Designing a minibinder against small ribosomal subunit protein uS8 from the Parcubacteria group

Target sequence: MDPVSDMFIRIKNAQRAGHQRVQIPYSRLKHEIAKVLERHGFLDQIERRGKRVRKVLEVGLKGGKDAPAVHDIAFISKPSRRLYSSWRELRAHGRRGIVVVSTPKGVMSGAEARAAKVGGELIAEVW

Starting binder: MKILKLIILKIKKIIVQYKIRYLEQNPDWDEDEDDEEFKRIRKEMFEKLEKLNEEIEELEAEL

Predicted structure:
């Protein structure tokens, strides 16, 4: 399974179960994705724990079962095909919430990428 | 000839996309020690990708 898809599945499952925190195997990409989600109010209290290959990313979930901050996540890029979008075309994505984009300036939301006038690879839509 | 060149460019694009994914998912990068080098390398790879996308688009418009 794609590591980013695994991250989103873990978040979705923990949110549905009403857990307060979830652990995700660490990578730089996942950390940057989590920061975007925190910045936009979907997650909180991002922490790195452990050392080297056992490093994990621990993130807080908001709203519990009754008013979950993360309702759903739709993966846009597939392992077999990565979708690239120019910053001008980013308006077509993230209409319910945000789209997460990997750009030369880092991972950011589609709105942030458009403001910075950078395109990138579309990762997922989160709402 | 243009068709062959287009195929070669698309293969190069796939290779660059793979390298970007490998860079971003590599746990050996230390955010505290290697952050500026990581950012520089990522920017260079995305710039290569953008140039490839432009070349592909131009060639497709000629077909």
């Amino acid at each position: 399974m794609d590591p980013v898809s695994d991250m989103f599945i873990r978040i979705k499952n923990a949110q549905r179960a009403g857990h307060q925190r979830v652990q995700i195997p660490y990578s730089r990409l996942k950390h940057e994705i989590a920061k975007v989600l925190e910045r936009h109010g979907f997650l909180d209290q991002i922490e790195r724990r452990g050392k080297r290959v056992r490093k994990v990313l621990e993130v807080g979930l908001k709203g519990g079962k009754d008013a979950p901050a993360v309702h759903d996540i739709a993966f846009i890029s597939k392992p077999s095909r990565r979708l690239y979008s120019s910053w001008r075309e980013l308006r077509a994505h993230g209409r319910r919430g945000i789209v997460v984009v990997s750009t030369p300036k880092g991972v950011m939301s589609g709105a942030e990428a458009r403001a910075a006038k950078v395109g990138g690879e579309l990762i997922a839509e989160v709402w | 000839m243009k068709i062959l060149k287009l195929i070669i460019l698309k293969i190069k694009k796939i290779i660059v996309q793979y390298k970007i994914r490998y860079l971003e998912q590599n746990p050996d990068w230390d955010e505290d020690e290697d952050d500026e080098e990581f950012k520089r390398i990522r920017k260079e790879m995305f710039e290569k990708l953008e140039k490839l996308n432009e070349e592909i688009e131009e060639l497709e418009a000629e077909l």

All structures and binding outcomes here were computed, not measured.

Trial 1. D35Y/R42Q/N53Y changed three residues in the binder's second helix. The starting design had no reliable placement on the target, so none had known contacts. The predicted effect was negative. The variant also lacked a dependable pose, leaving no contacts to explain why.

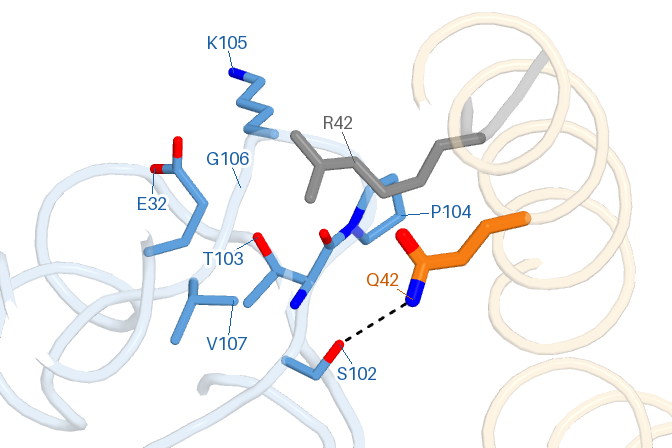
R42Q near target E32 and S102 to V107, with the old side chain gray, the new one orange and target residues blue. Each close-up shows one of several predicted models, with close polar atoms joined by dashes; the text counts only contacts that most of the models share.

Trial 2. E24K/F46Q/L49F reversed a charge in helix 1 and replaced two hydrophobic residues in helix 2, all without established partners. This was predicted to be deleterious. The binding mode stayed unresolved, and no single change could be blamed.

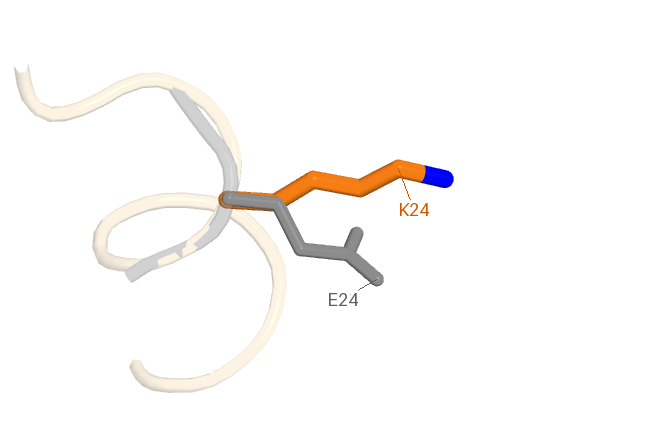
E24K, with no target residue close enough to draw.

Trial 3. I14T put a smaller, polar side chain in helix 1, where isoleucine had no assignable contacts. It was predicted to be neutral, and the starting design was kept. T14 made no consistent contact with the target, which may explain the indifference.

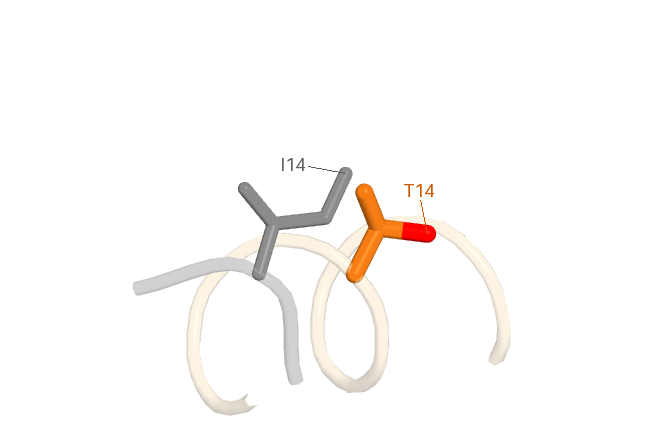
I14T, with no target residue within drawing range.

Trial 4. K43R exchanged a helix 2 lysine with no known partner for arginine. Predicted binding was essentially unchanged, and the change was not kept. R43 preserved the charge and only grazed target P104, so it probably added little.

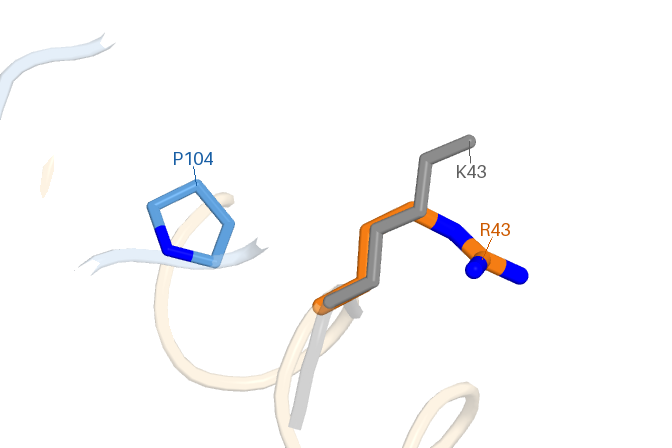
K43R beside target P104.

Trial 5. R42Y replaced a helix 2 arginine, its contacts still undefined, with an aromatic ring. The variant was expected to be a weaker binder. It had no trustworthy pose, but this lone change suggested that arginine offered something tyrosine did not.

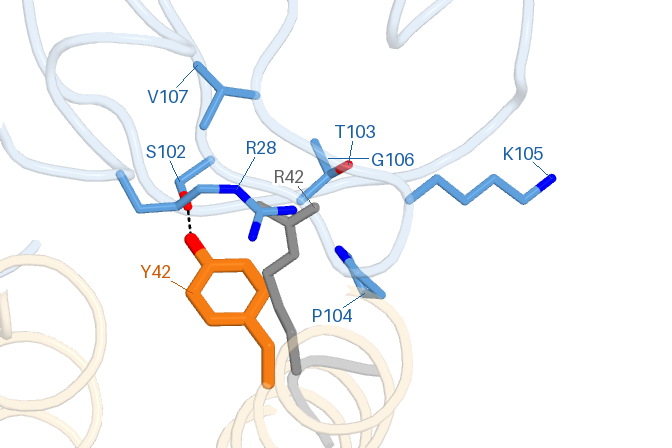
R42Y with target R28 and S102 to V107.

Trial 6. Q25R/E31D/R42A added a charge in helix 1, shortened an acid in the connecting loop and truncated R42. None of the original residues had a defined partner. The set was predicted to destabilize the complex. Placement remained uncertain, so there was no structural explanation.

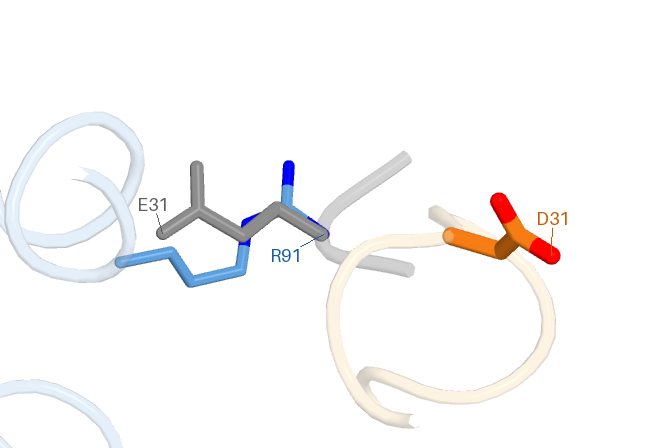
E31D near target R91.

Trial 7. R21Y/F38Q removed a positive charge from helix 1 and a ring from helix 2, neither with known contacts. The predicted effect was negative. With no credible pose, the cause stayed unclear.

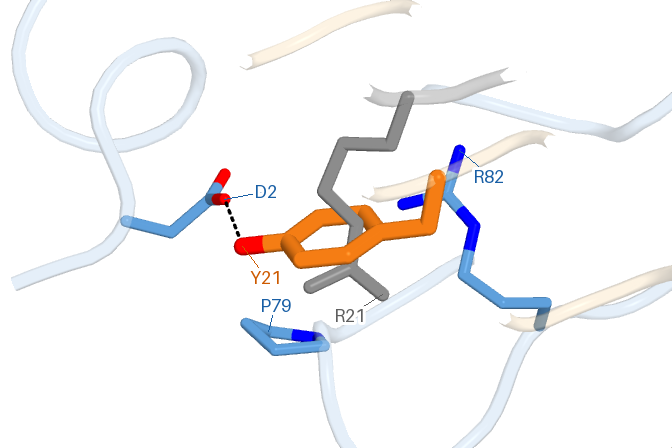
R21Y with target D2, P79 and R82.

Trial 8. R42M swapped the same unplaced arginine for a long, flexible, uncharged side chain. It was predicted to be deleterious, again without a settled pose. Since tyrosine, methionine and the sets containing glutamine or alanine all fell short, arginine's charged, hydrogen-bonding tip may have mattered.

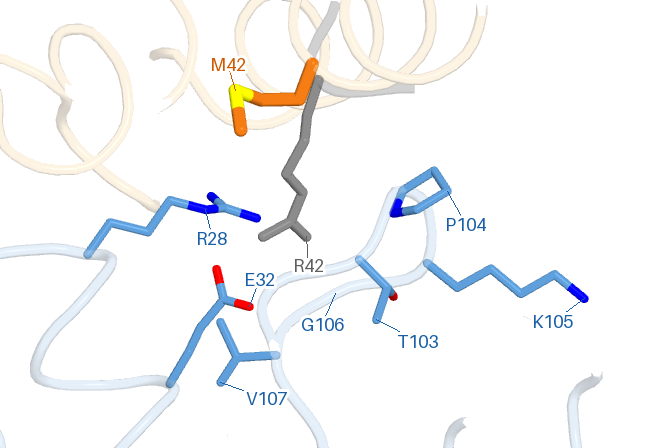
R42M with target R28, E32 and T103 to V107.

Trial 9. Q25H/D35V/F46M altered one position in helix 1 and two in helix 2, none with established contacts. A weaker binder was expected. The model could not place this variant reliably either, so the loss went unexplained.

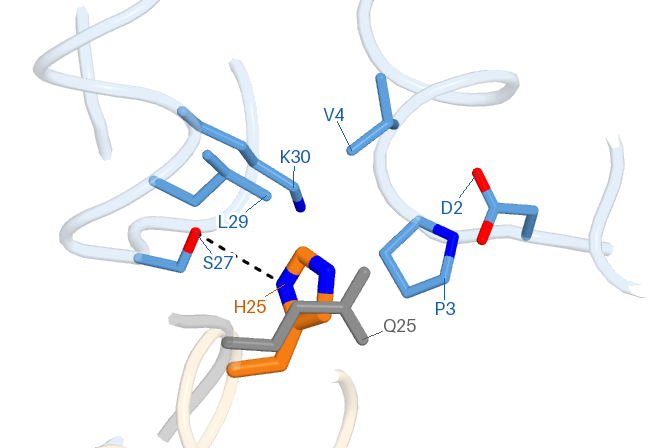
Q25H with target D2, P3, V4, S27, L29 and K30.

Trial 10. R42S/E50V removed two charges of unknown role from helix 2. The pair was predicted to destabilize the complex and yielded no dependable pose. That matched the other R42 replacements, though E50V could have contributed.

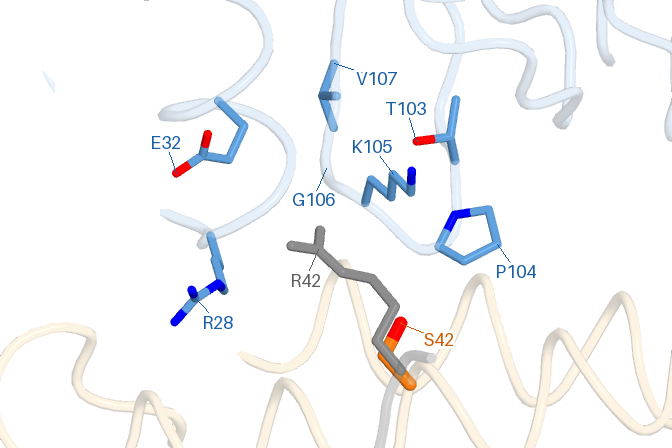
R42S with target R28, E32 and T103 to V107.

Trial 11. Q17M/E24L made two polar helix 1 positions hydrophobic, neither having had a defined partner. The predicted effect was strongly positive, and this became the best design so far, now with a defined pose. M17 packed against target R82, L83 and Y84, while L24 just brushed target L29 and S102. Methionine's more extensive contacts made it the likelier anchor, although this trial did not separate the two changes.

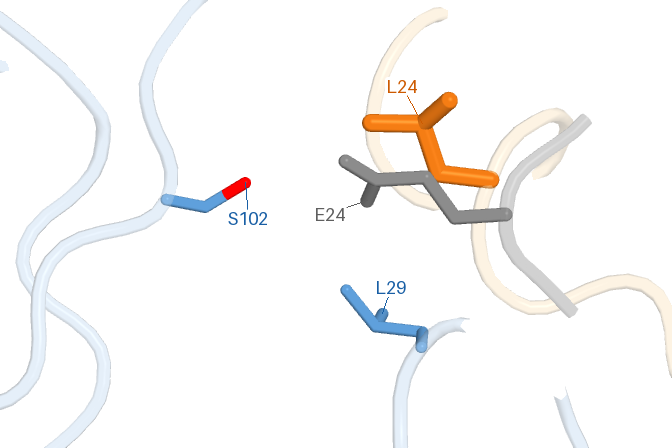
E24L with target L29 and S102.

Trial 12. D32Y/F46N changed the binder's loop residue D32, which formed a salt bridge with target R48, and F46, which lay against target S102, T103 and P104. This was predicted to be strongly deleterious, and the pose became unreliable. Tyrosine could not supply the charge pair, and asparagine offered much less nonpolar surface than phenylalanine. Either loss could have been responsible.

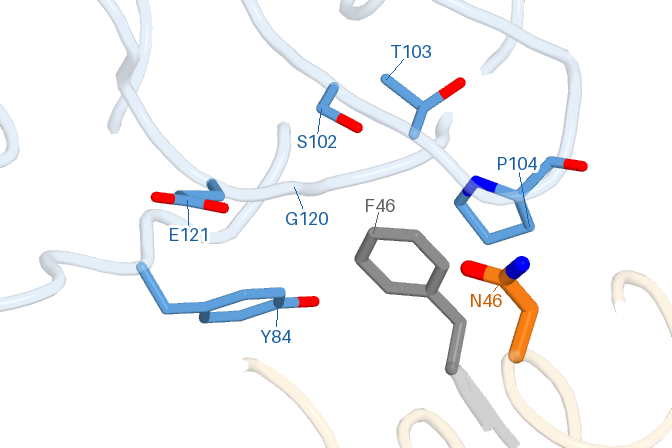
F46N with target Y84, S102 to P104, G120 and E121.

Trial 13. Y18N shrank a helix 1 residue that hydrogen-bonded to the backbone of target P79, S80 and R81 and rested on R82. It was predicted to be beneficial and was carried forward. N18 kept the backbone bond to P79, packed against P79 and R82, and added a hydrogen bond to R82. A compact amide may have fitted this target loop more comfortably than a bulky ring, despite giving up the bonds to S80 and R81.

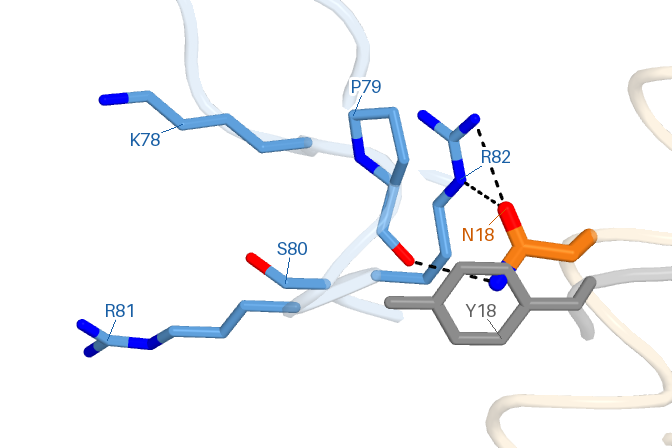
Y18N beside target K78 to R82.

Trial 14. M17Q/N18D/Q25M changed three helix 1 residues. M17 packed against target R82, L83, Y84 and E121, and N18 hydrogen-bonded to target P79 and R82. Q25 touched target P3, V4 and L29 and bonded to the V4 backbone. The variant was expected to be a much weaker binder. Q17 reached only R82, D18 traded its hydrogen bonds for a salt bridge with R82, and M25 retained only P3 and L29. Binder E50 also lost its hydrogen bond to target Y84. New contacts, including a salt bridge from binder E31 to target R28, apparently could not offset these losses.

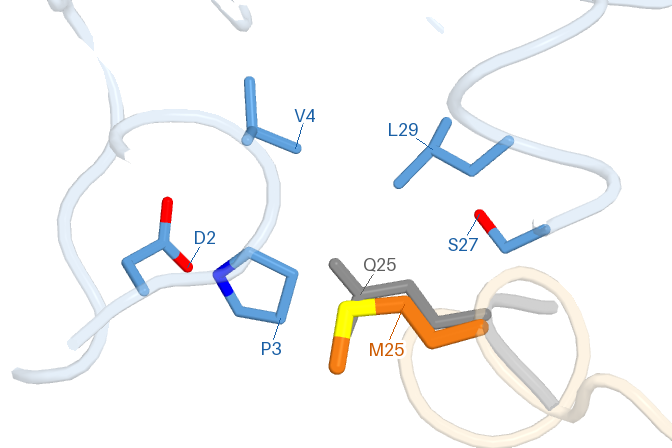
Q25M with target D2, P3, V4, S27 and L29.

Trial 15. L24E/F46R put charges in place of L24, which lightly touched target L29 and S102, and F46, which covered target S102 to P104. The predicted effect was strongly negative, and no reliable pose remained. Burying a charge at either site could be costly. As in trial 12, F46 was lost alongside another residue, so its share was uncertain.

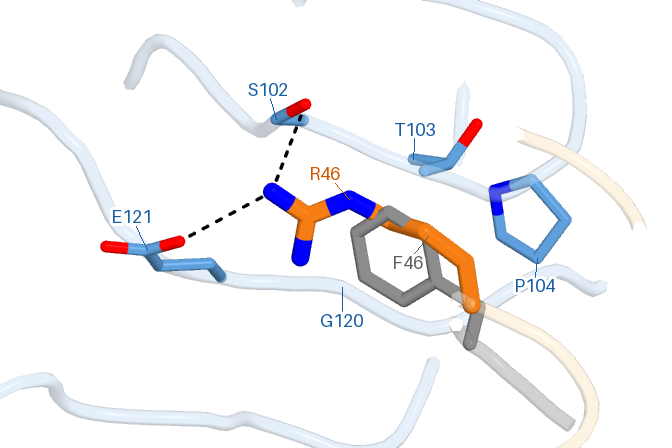
F46R with target S102 to P104, G120 and E121.

Trial 16. I14T/Q25E/F38Y involved both helices. I14 skimmed target P79, S80 and R82, Q25 contacted target P3, V4 and L29, and F38 lay against target R28. The combination was predicted to stabilize the complex and became the best design so far. T14 remained peripheral, and Y38 kept the packing on R28. E25 held on to P3 and L29 but lost V4 and sat near the like charge of target D2. Those contacts hardly explained the gain. More plausibly it came through binder R42, which escaped the repulsion of target R28, hydrogen-bonded to target S102 and the T103 backbone, and packed against G106. No one change could be credited.

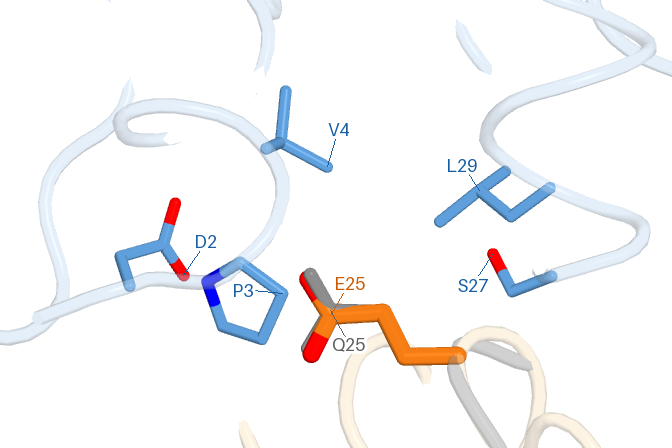
Q25E with target D2, P3, V4, S27 and L29.

Trial 17. M17Q/N18P/D35E altered M17, packed on target R82 to Y84 and E121; N18, bonded to target P79 and R82; and D35, paired with target R28. It was predicted to be strongly deleterious. E35 preserved the salt bridge, but Q17 contacted only Y84, through packing and a backbone hydrogen bond, and P18 scarcely reached R82. Binder N53 also left target Y84. Lost helix 1 contacts were the likely cause, and proline may have distorted the helix too.

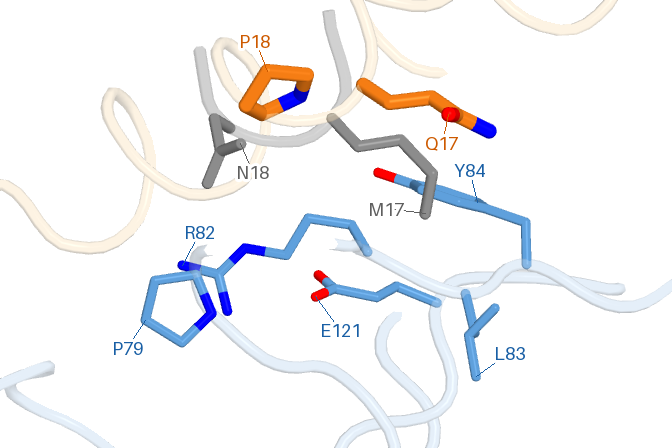
M17Q/N18P with target P79, R82, L83, Y84 and E121.

Trial 18. L24D/E31W/F46R replaced L24, at the edge of target L29 and S102; F46, against target S102 to P104; and the loop residue E31. That glutamate hydrogen-bonded to target Y26 and H31, packed against them and R28, and formed a salt bridge with R48. A far weaker binder was expected, and the pose was no longer dependable. The variant resembled trial 15 in charging two nonpolar positions, and tryptophan probably could not replace E31's polar network.

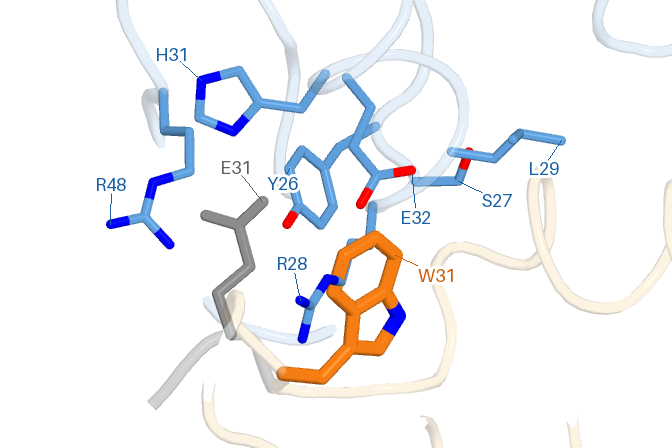
E31W with target Y26 to L29, H31, E32 and R48.

Trial 19. M17Q alone restored the starting glutamine where methionine packed against target R82, L83, Y84 and E121. It was predicted to destabilize the complex greatly. Q17 touched only R82, binder N18 lost its hold on target P79, and binder E25 came off target L29. Methionine's nonpolar side chain therefore seemed to seat much of helix 1. This change alone could account for the large losses in trials 14 and 17, so those trials said little about their other changes.

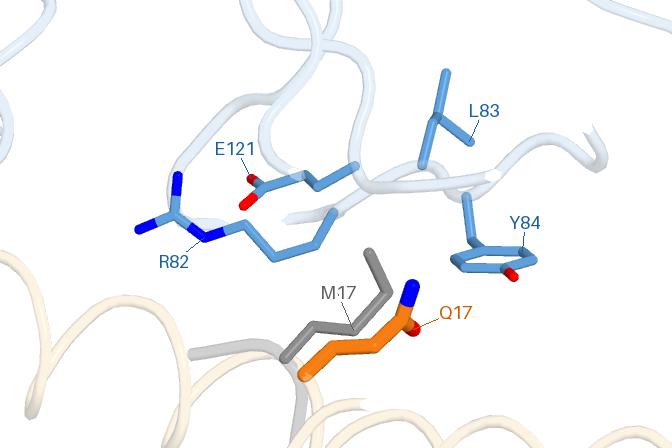
M17Q with target R82, L83, Y84 and E121.

The best design overall came from trial 16 and carried I14T/Q17M/Y18N/E24L/Q25E/F38Y. It was predicted to bind far better than the start, with a confidently modelled interface.

Final binder: MKILKLIILKIKKTIVMNKIRYLLENPDWDEDEDDEEYKRIRKEMFEKLEKLNEEIEELEAEL

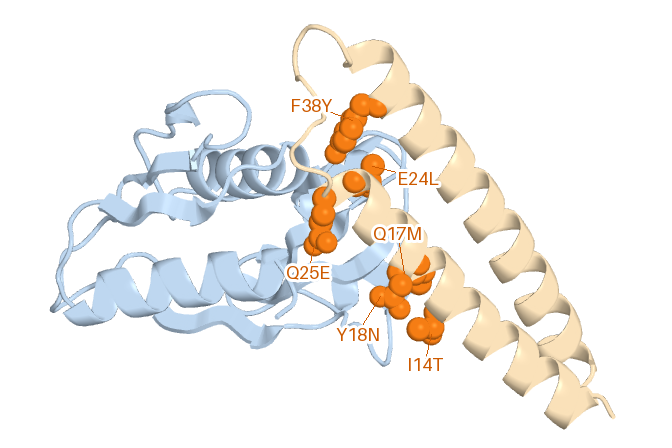
The final complex, with the target pale blue, the binder pale orange and side chains that differ from the start as orange spheres.

Against this target, the predictions most clearly favored methionine at binder position 17, lying across target R82 to Y84 and E121. Beside it they preferred asparagine to tyrosine at 18, bonding to target P79 and R82. They also favored arginine at 42, which in the final model paired with target E32 and hydrogen-bonded to S102 and T103.

Other preferences rested on combined changes and modelled contacts. These were phenylalanine at binder position 46 over target S102 to P104, leucine at 24 and an aromatic ring at 38 against target R28. Binder acids at 31 and 35 met target R48 and R28 respectively, and binder R21 paired with target D2 and E121. Binder L49, E50 and N53 gathered around target Y84.

The predictions argued against glutamine at binder position 17 and uncharged replacements for R42. Less conclusively, they disfavored charges at 24 and 46 and the loss of the loop acids at 31 and 32.